User: The target is a GAF domain-containing protein, possibly just one domain of it: MEANFKQTTTDKEERYSLFLPQFELLISNEKEEVSVLANACAALHEAFGFFWVGFYLVKNDKLILGPFQGSVACYHIRKGKGVCGTSWAESRTLIVPDVEQFPGHIACSSLSRSEIVVPILADEQVKGVLDIDSDVLNSFNEIDRYYLEKVAAVIAKTLYY

The starting design is a 78-residue minibinder: QKNATEEILLRLKDYDTFLRLSEKKAKSPEDREFYRKLREKIQKLAAKGGAKALKEAEEIFKSEFGEFFQAKIQARQQ

Modelled complex:
């Protein structure tokens, strides 16, 4: 049995609106990075059914695989490489409608078709990225960007401030 | 960029949307009534205006929905 993250609506904006206040309360009193990020993945997976959802954390000038839900993934990603590395280097959200058209895409999973990567920012420094993959083309749009940037901000407020 | 009062107001608008949608989607009459009453309470406080009333409204949402949320989690674990 999960918390109240399961969704019955197909409206993306409604799903995010129902998700965010519950998510904020879920993580608000926890300071352990692994615990917060693990539950963030579980909550996002339950609420949206993402094919892959996880975090990469900036450590020693690399992105290191953090908690996730989904298939096994790459352990390390260099700054500026792939969608995650580019999101880190440019400090911005990237929406990739077709990963095979993204220059330098790192194929950690051959089933991934589209992707959104959101940097987790604290004091203008990227602490990591939230990486979400779909096995369907063009799965992410500006609604995902808007709300997932809020998710990243709540995580940053909890862990890095 | 935004001051603290403006940030609280934005969160209260998100809470209002959440409570409205949650009432609409609630499966039990008890849950529907909880969401409705909490939404009314938040709206009344926010309507007074000013930083103090807005902060109080946010604190009431976190406290009352927080207790409701924790009770739901505990019931599922039993």

How does it sit?

Advisor: Binder helices 1 and 3 meet a largely helical target surface. From helix 1, F18 lies against target L18, P21 and Q22, L21 meets target E14 and L18, and D14 forms a salt bridge with target K150. From helix 3, F61 rests on target P21, F65 on target Q22 and L25, and F69 across target A3, F5, Q22, L25 and L26. Binder I73 and R76 reach target A3.

These structures and all the binding effects are computed predictions, not measurements. Each trial is compared with the parent, the best design so far, and mutations always refer to the binder.

User: What do F18→Y, F65→M and F69→P do?

Advisor: They are predicted to be severely damaging. No reliable pose emerges, so the new contacts are unknown. Three interface rings change together: proline may disrupt helix 3, and tyrosine's hydroxyl may be hard to bury, but the effects cannot be separated.

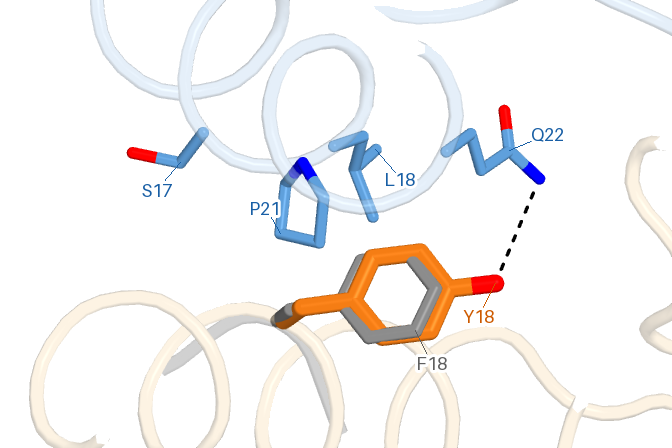
F18→Y is shown with the old side chain gray, the new one orange, and target S17, L18, P21 and Q22 blue. These views use one predicted model apiece and draw its polar contacts as dashes; the discussion ignores those that don't recur across predictions.

User: What about R11→K, R20→K and F69→L?

Advisor: This set is predicted to be tolerated, with no net gain, so the parent stays. Binder K11 pairs with target E24 but also approaches the like-charged target K157, while position 20 makes no lasting contact. The pose shifts, and binder positions 69 and 73 lose their packing. Gains and losses may cancel.

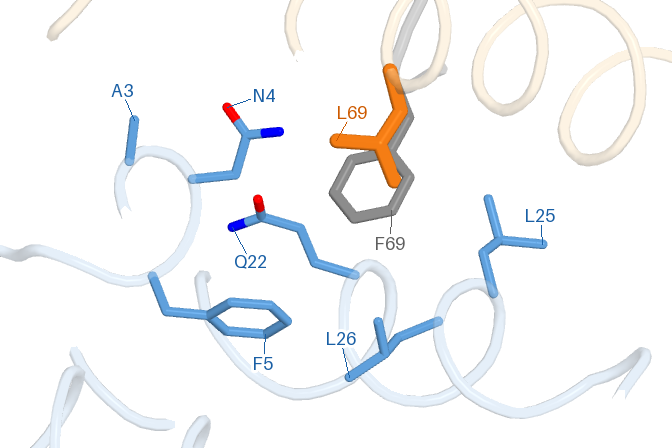
F69→L is shown with target A3, F5, Q22, L25 and L26.

User: And L10→E, D14→E and F69→L?

Advisor: The combination is predicted to be advantageous and becomes the parent. In helix 1, the longer E14 keeps the salt bridge to target K150 and adds packing against it, while binder E10 grazes the same lysine. Binder L69 only brushes target Q22, and R76 loses its backbone hydrogen bond to target A3, but binder K62 gains target L25. Better acidic partners for the lysine plausibly contribute, though no mutation is isolated.

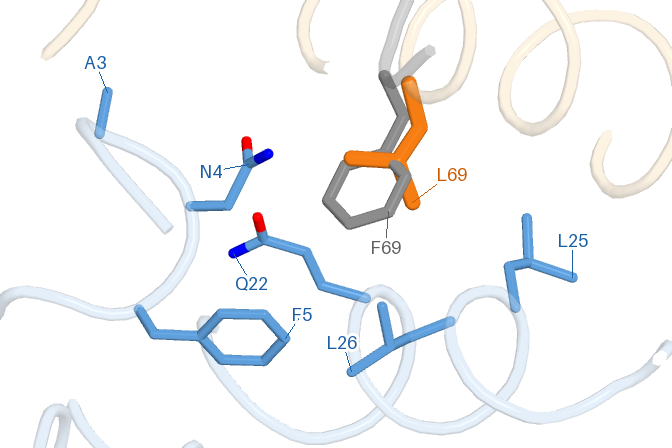
F69→L appears beside target A3, F5, Q22, L25 and L26.

User: How do F65→L and R76→Q fare?

Advisor: They are predicted to be tolerated but no better, and are not kept. The smaller binder L65 holds target L25 and lets go of Q22. Position 76 loses target E2, while binder I73 picks up target M1, perhaps compensating.

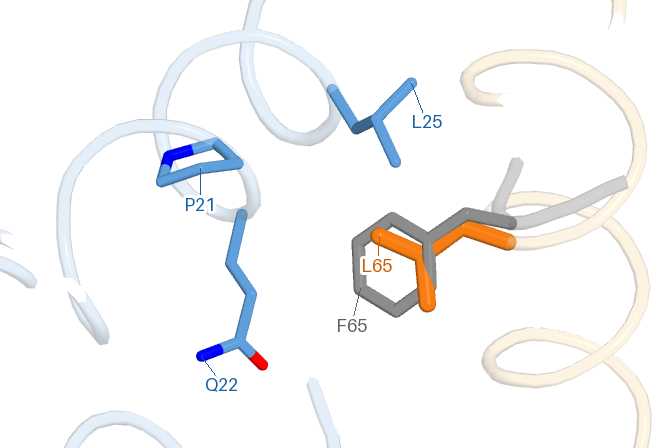
F65→L is shown with target P21, Q22 and L25.

User: What happens with S22→A and I73→L?

Advisor: Predicted to be advantageous together, both are carried forward. Binder position 22 skims target L18 before and after. Binder L73 lightly touches target L26, where isoleucine had no stable partner, and binder L69 settles against target Q22. Both new residues favor helices, which may help beyond these modest contact changes.

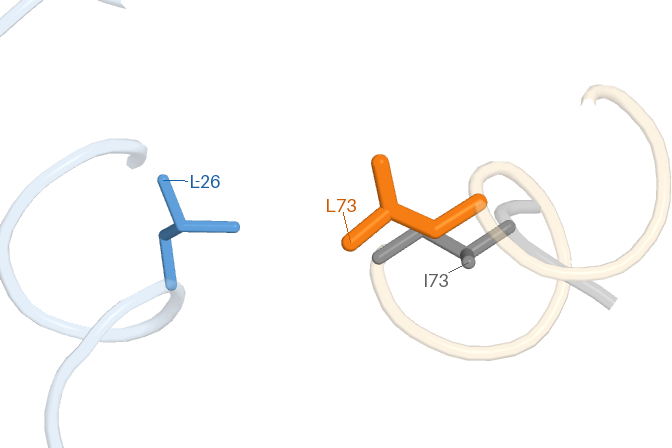
I73→L appears beside target L26.

User: What of R11→K and K25→Y?

Advisor: This pair is predicted to be advantageous and joins the parent. In helix 1, K25 lay against target L18; Y25 instead covers target T9 and E14 and hydrogen-bonds to that glutamate. A ring with a polar tip seems suited to this partly polar patch. Binder K11 gains a salt bridge to target E24, as binder Y15 loses its hydrogen bond there. The trial cannot divide the credit.

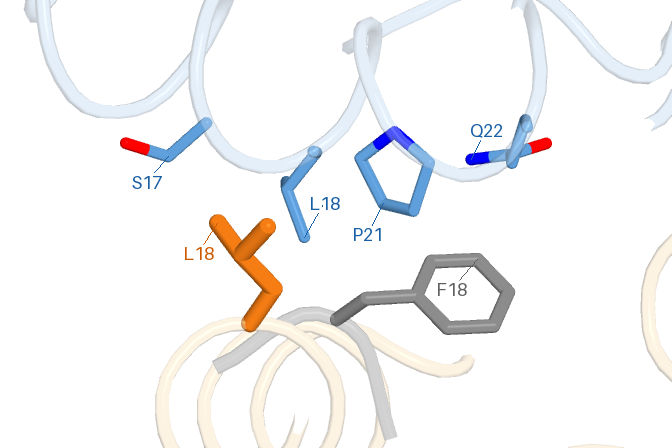
F18→L is shown with target S17, L18, P21 and Q22.

User: Before those two mutations are added, on the parent just made by S22→A and I73→L, what do F18→L, F65→T and R76→K do?

Advisor: That trial, which precedes R11→K and K25→Y, is predicted to be severely damaging and is dropped. It yields no dependable pose. Smaller side chains replace the rings covering target L18, P21, Q22 and L25, and lysine replaces an arginine paired with target E46. Lost packing is a plausible cause. The design with K11 and Y25 is the parent from here.

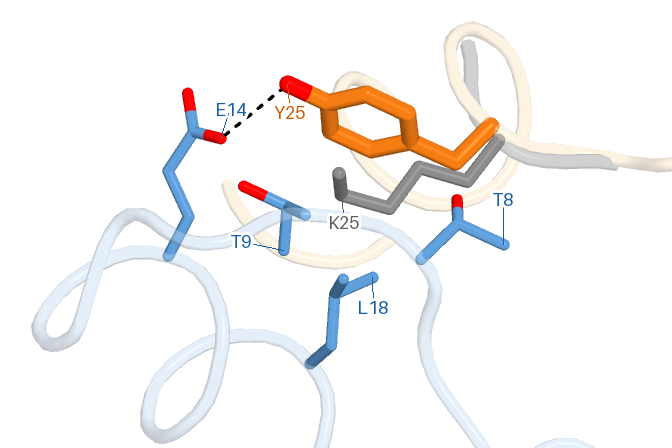
K25→Y is shown with target T8, T9, E14 and L18, the old binder laid onto the new pose.

User: What do Y25→M and K27→R do?

Advisor: They are predicted to be damaging. Methionine contacts target T9 and L18 but gives up tyrosine's packing and hydrogen bond with target E14, the likelier cost. In the adjoining binder loop, position 27 loses a faint contact with target T8.

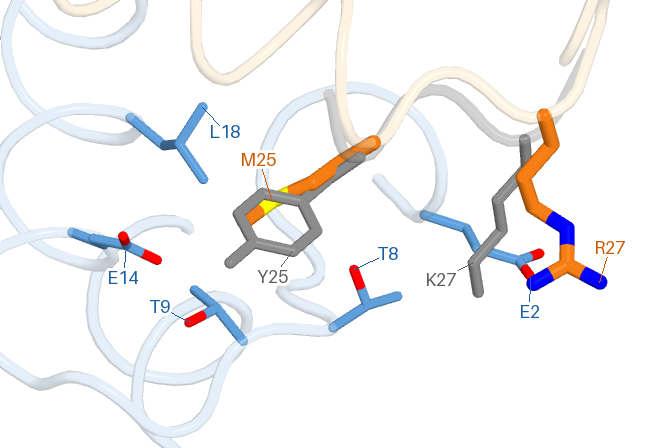
Y25→M and K27→R appear with target T8, T9, E14 and L18.

User: And Y25→V with F61→W?

Advisor: The predicted effect is damaging. The short valine only grazes target T8, abandoning T9 and E14. Binder W61 keeps target P21 and extends to L25, but binder K62 loses that leucine, so the larger ring may merely exchange one contact for another.

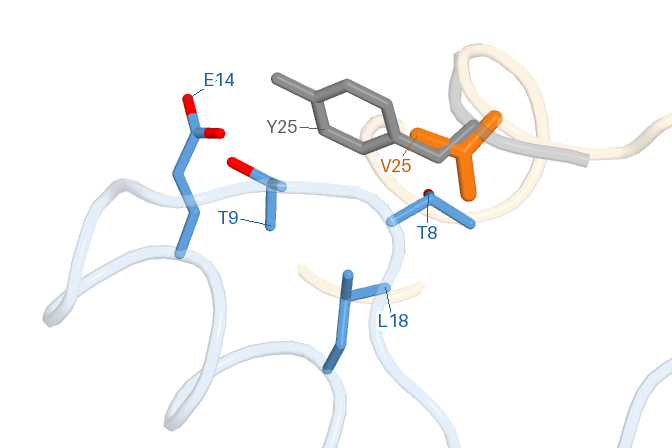
Y25→V is shown with target T8, T9, E14 and L18.

User: How about L69→F and A71→R?

Advisor: Together they are predicted to be tolerated, leaving the parent in place. Binder F69 adds target F5 and L26 to the Q22 and L25 that leucine already reaches, while binder K62 loses target L25, possibly offsetting the gain. Position 71 has no lasting target contact either way.

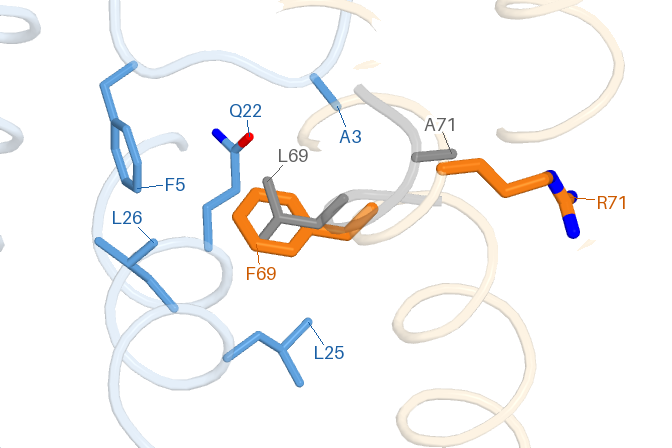
L69→F and A71→R appear with target F5, Q22, L25 and L26.

User: What follows from L21→N, K27→H and F61→I?

Advisor: These are predicted to be highly damaging. Binder N21 still meets target E14 and L18 and adds a hydrogen bond to target S17, and binder H27 rests on target T8. However, I61 loses the ring's contact with target P21. That loss, or the cost of burying a polar amide in place of leucine, may outweigh the additions.

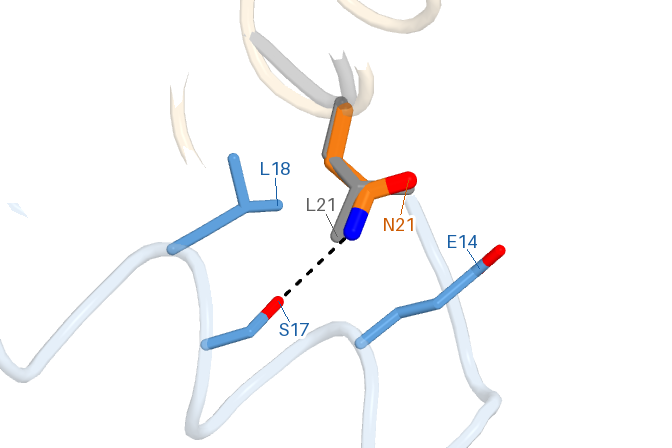
L21→N is shown with target E14, S17 and L18.

User: What about F18→I and G66→Y?

Advisor: The pair is predicted to be severely damaging, with no trustworthy pose to explain why. Isoleucine may fail to span target L18, P21 and Q22 as the ring does. Binder G66 lies just within reach of target L25, so a bulky tyrosine could crowd the interface.

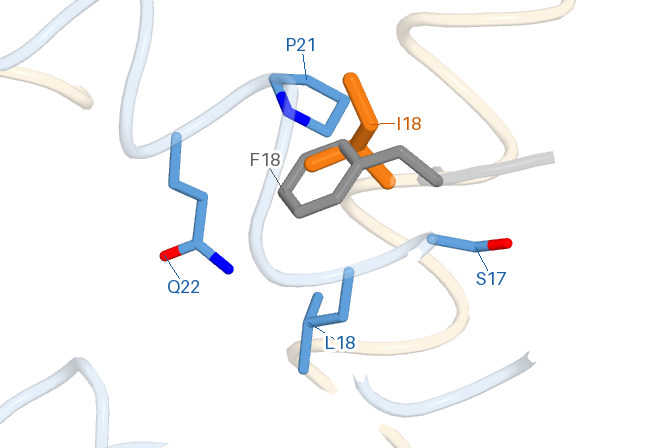
F18→I appears beside target S17, L18, P21 and Q22.

User: And F18→L with L69→V?

Advisor: A strongly damaging effect is predicted. Leucine at binder position 18 retains target L18 and P21 but misses Q22. Binder V69 leaves target Q22 and L25 for M1, and binder F61 loses target P21. Shrinking both side chains appears to loosen the central packing.

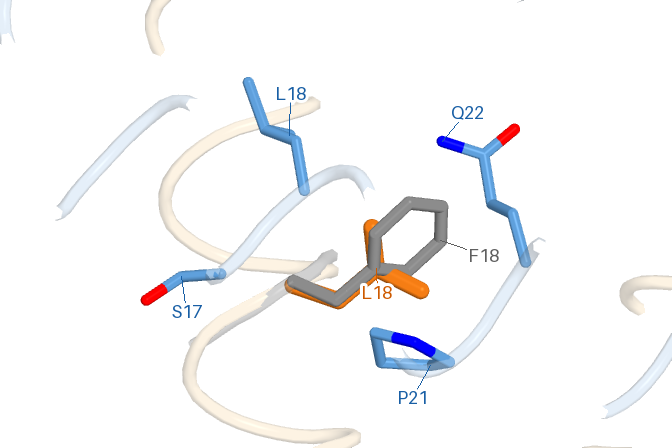
F18→L is drawn with target S17, L18, P21 and Q22.

User: How do E10→Q and F18→W fare?

Advisor: They are predicted to be severely damaging, and the pose is unresolved. Glutamine removes the charge that pairs with target K150 in the parent. Tryptophan may be too bulky for phenylalanine's place against target L18, P21 and Q22. Either could contribute.

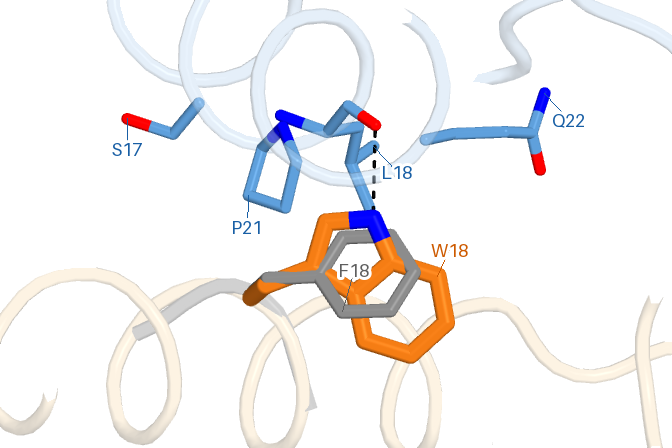
F18→W is shown with target S17, L18, P21 and Q22.

User: What do L69→F and R76→Q do?

Advisor: This trial is predicted to be tolerated, about level with the parent, which stays. Binder F69 adds target L26, while binder K62 again loses target L25. Position 76 trades its salt bridge with target E46 for glancing contacts with target E2 and A3, suggesting that the bridge is dispensable.

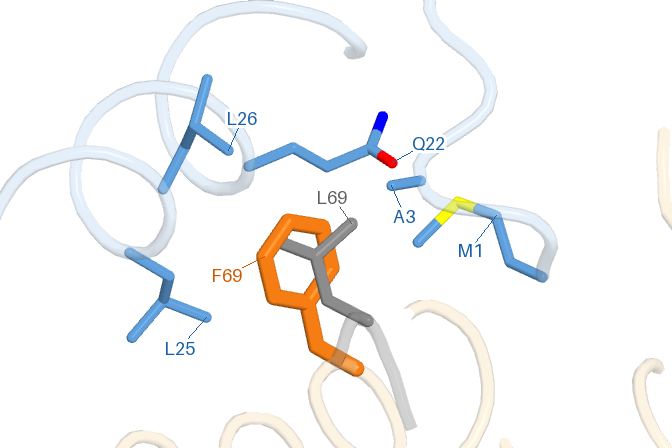
L69→F appears with target M1, A3, Q22, L25 and L26.

User: What of K11→R, Y25→K and L69→F?

Advisor: Restoring these starting residues is predicted to be damaging. Binder R11 loses the bridge to target E24, and K25 only skims target T9 and E14, without the hydrogen bond. Binder F69 gains target F5 and L26 as K62 loses target L25. Since L69→F is tolerated in other combinations, the helix 1 mutations probably carry the cost.

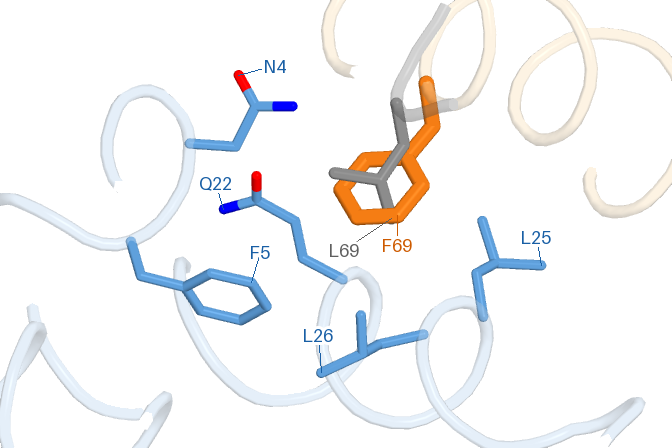
L69→F is shown with target F5, Q22, L25 and L26.

User: And F61→Y with F65→I?

Advisor: The prediction is that they are highly damaging. Binder Y61 only brushes target P21 and L25, where phenylalanine sat against the proline. Binder I65 keeps target L25, but both it and binder L69 lose target Q22. An added hydroxyl and branching near the backbone may disturb how helix 3 sits.

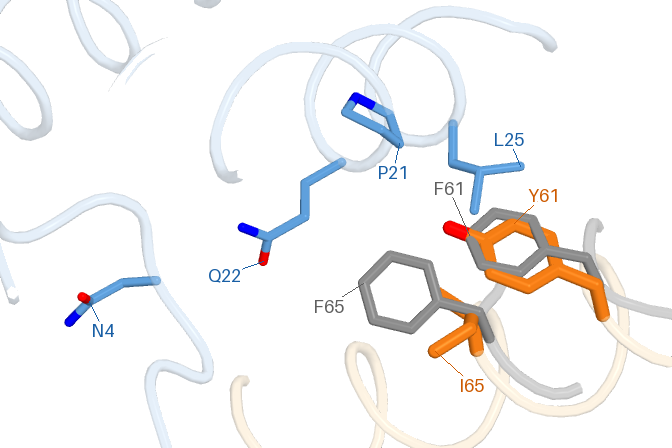
F65→I and F61→Y appear with target P21, Q22 and L25.

User: What happens with Y25→Q and R36→E?

Advisor: They are predicted to be damaging. Although glutamine can hydrogen-bond, it lies against target L18 and leaves tyrosine's partners, target T9 and E14. Binder position 36, in helix 2, has no stable target contact with either charge, so the missing tyrosine is the likelier explanation.

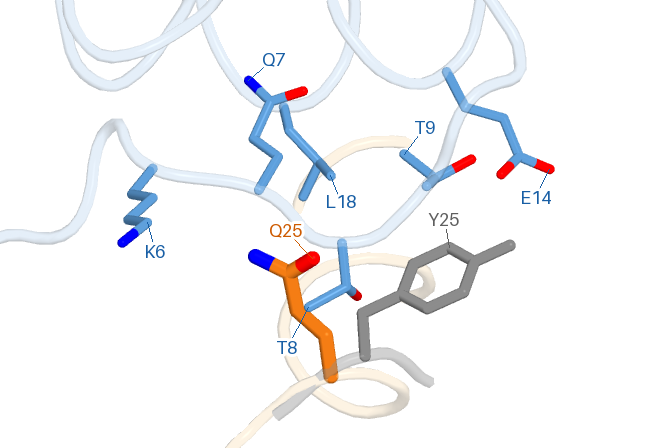
Y25→Q is shown with target T8, T9, E14 and L18.

User: Which design is best overall?

Advisor: It carries L10→E, R11→K, D14→E, S22→A, K25→Y, F69→L and I73→L, and is predicted to be far better than the start, with a confidently modelled interface. Its sequence is: QKNATEEILEKLKEYDTFLRLAEKYAKSPEDREFYRKLREKIQKLAAKGGAKALKEAEEIFKSEFGEFLQAKLQARQQ

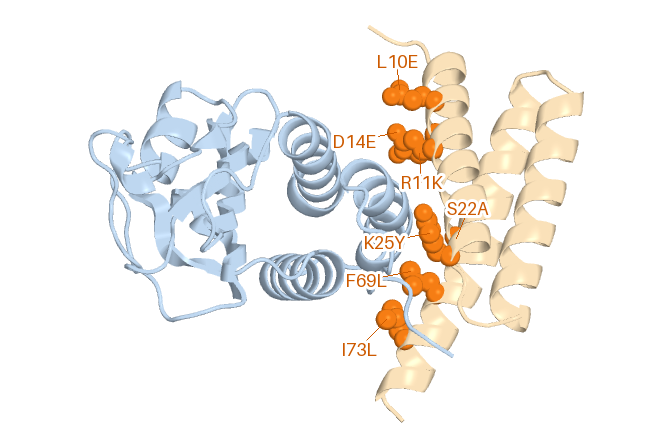
The whole final complex shows the target pale blue and the binder pale orange, with side chains that differ from the start as orange spheres.

User: What does this target want from a binder?

Advisor: The predictions favor a nonpolar center over target L18, P21, Q22 and L25, supplied by binder F18, L21, F61 and F65. Position 69 accepts leucine or phenylalanine, and leucine is tolerated at 65 in one combination. Around that center, they favor tyrosine at binder position 25 against target T9 and E14, glutamates at 10 and 14 facing target K150, and possibly lysine at 11 facing target E24. Position 76 appears more forgiving.

The predictions argue against replacing binder F18 or Y25, adding polarity at 21 or 61, using isoleucine, valine or threonine where tried in the center, or putting bulk at 66 or proline at 69. Because every trial combines mutations, these preferences for individual positions remain inferences.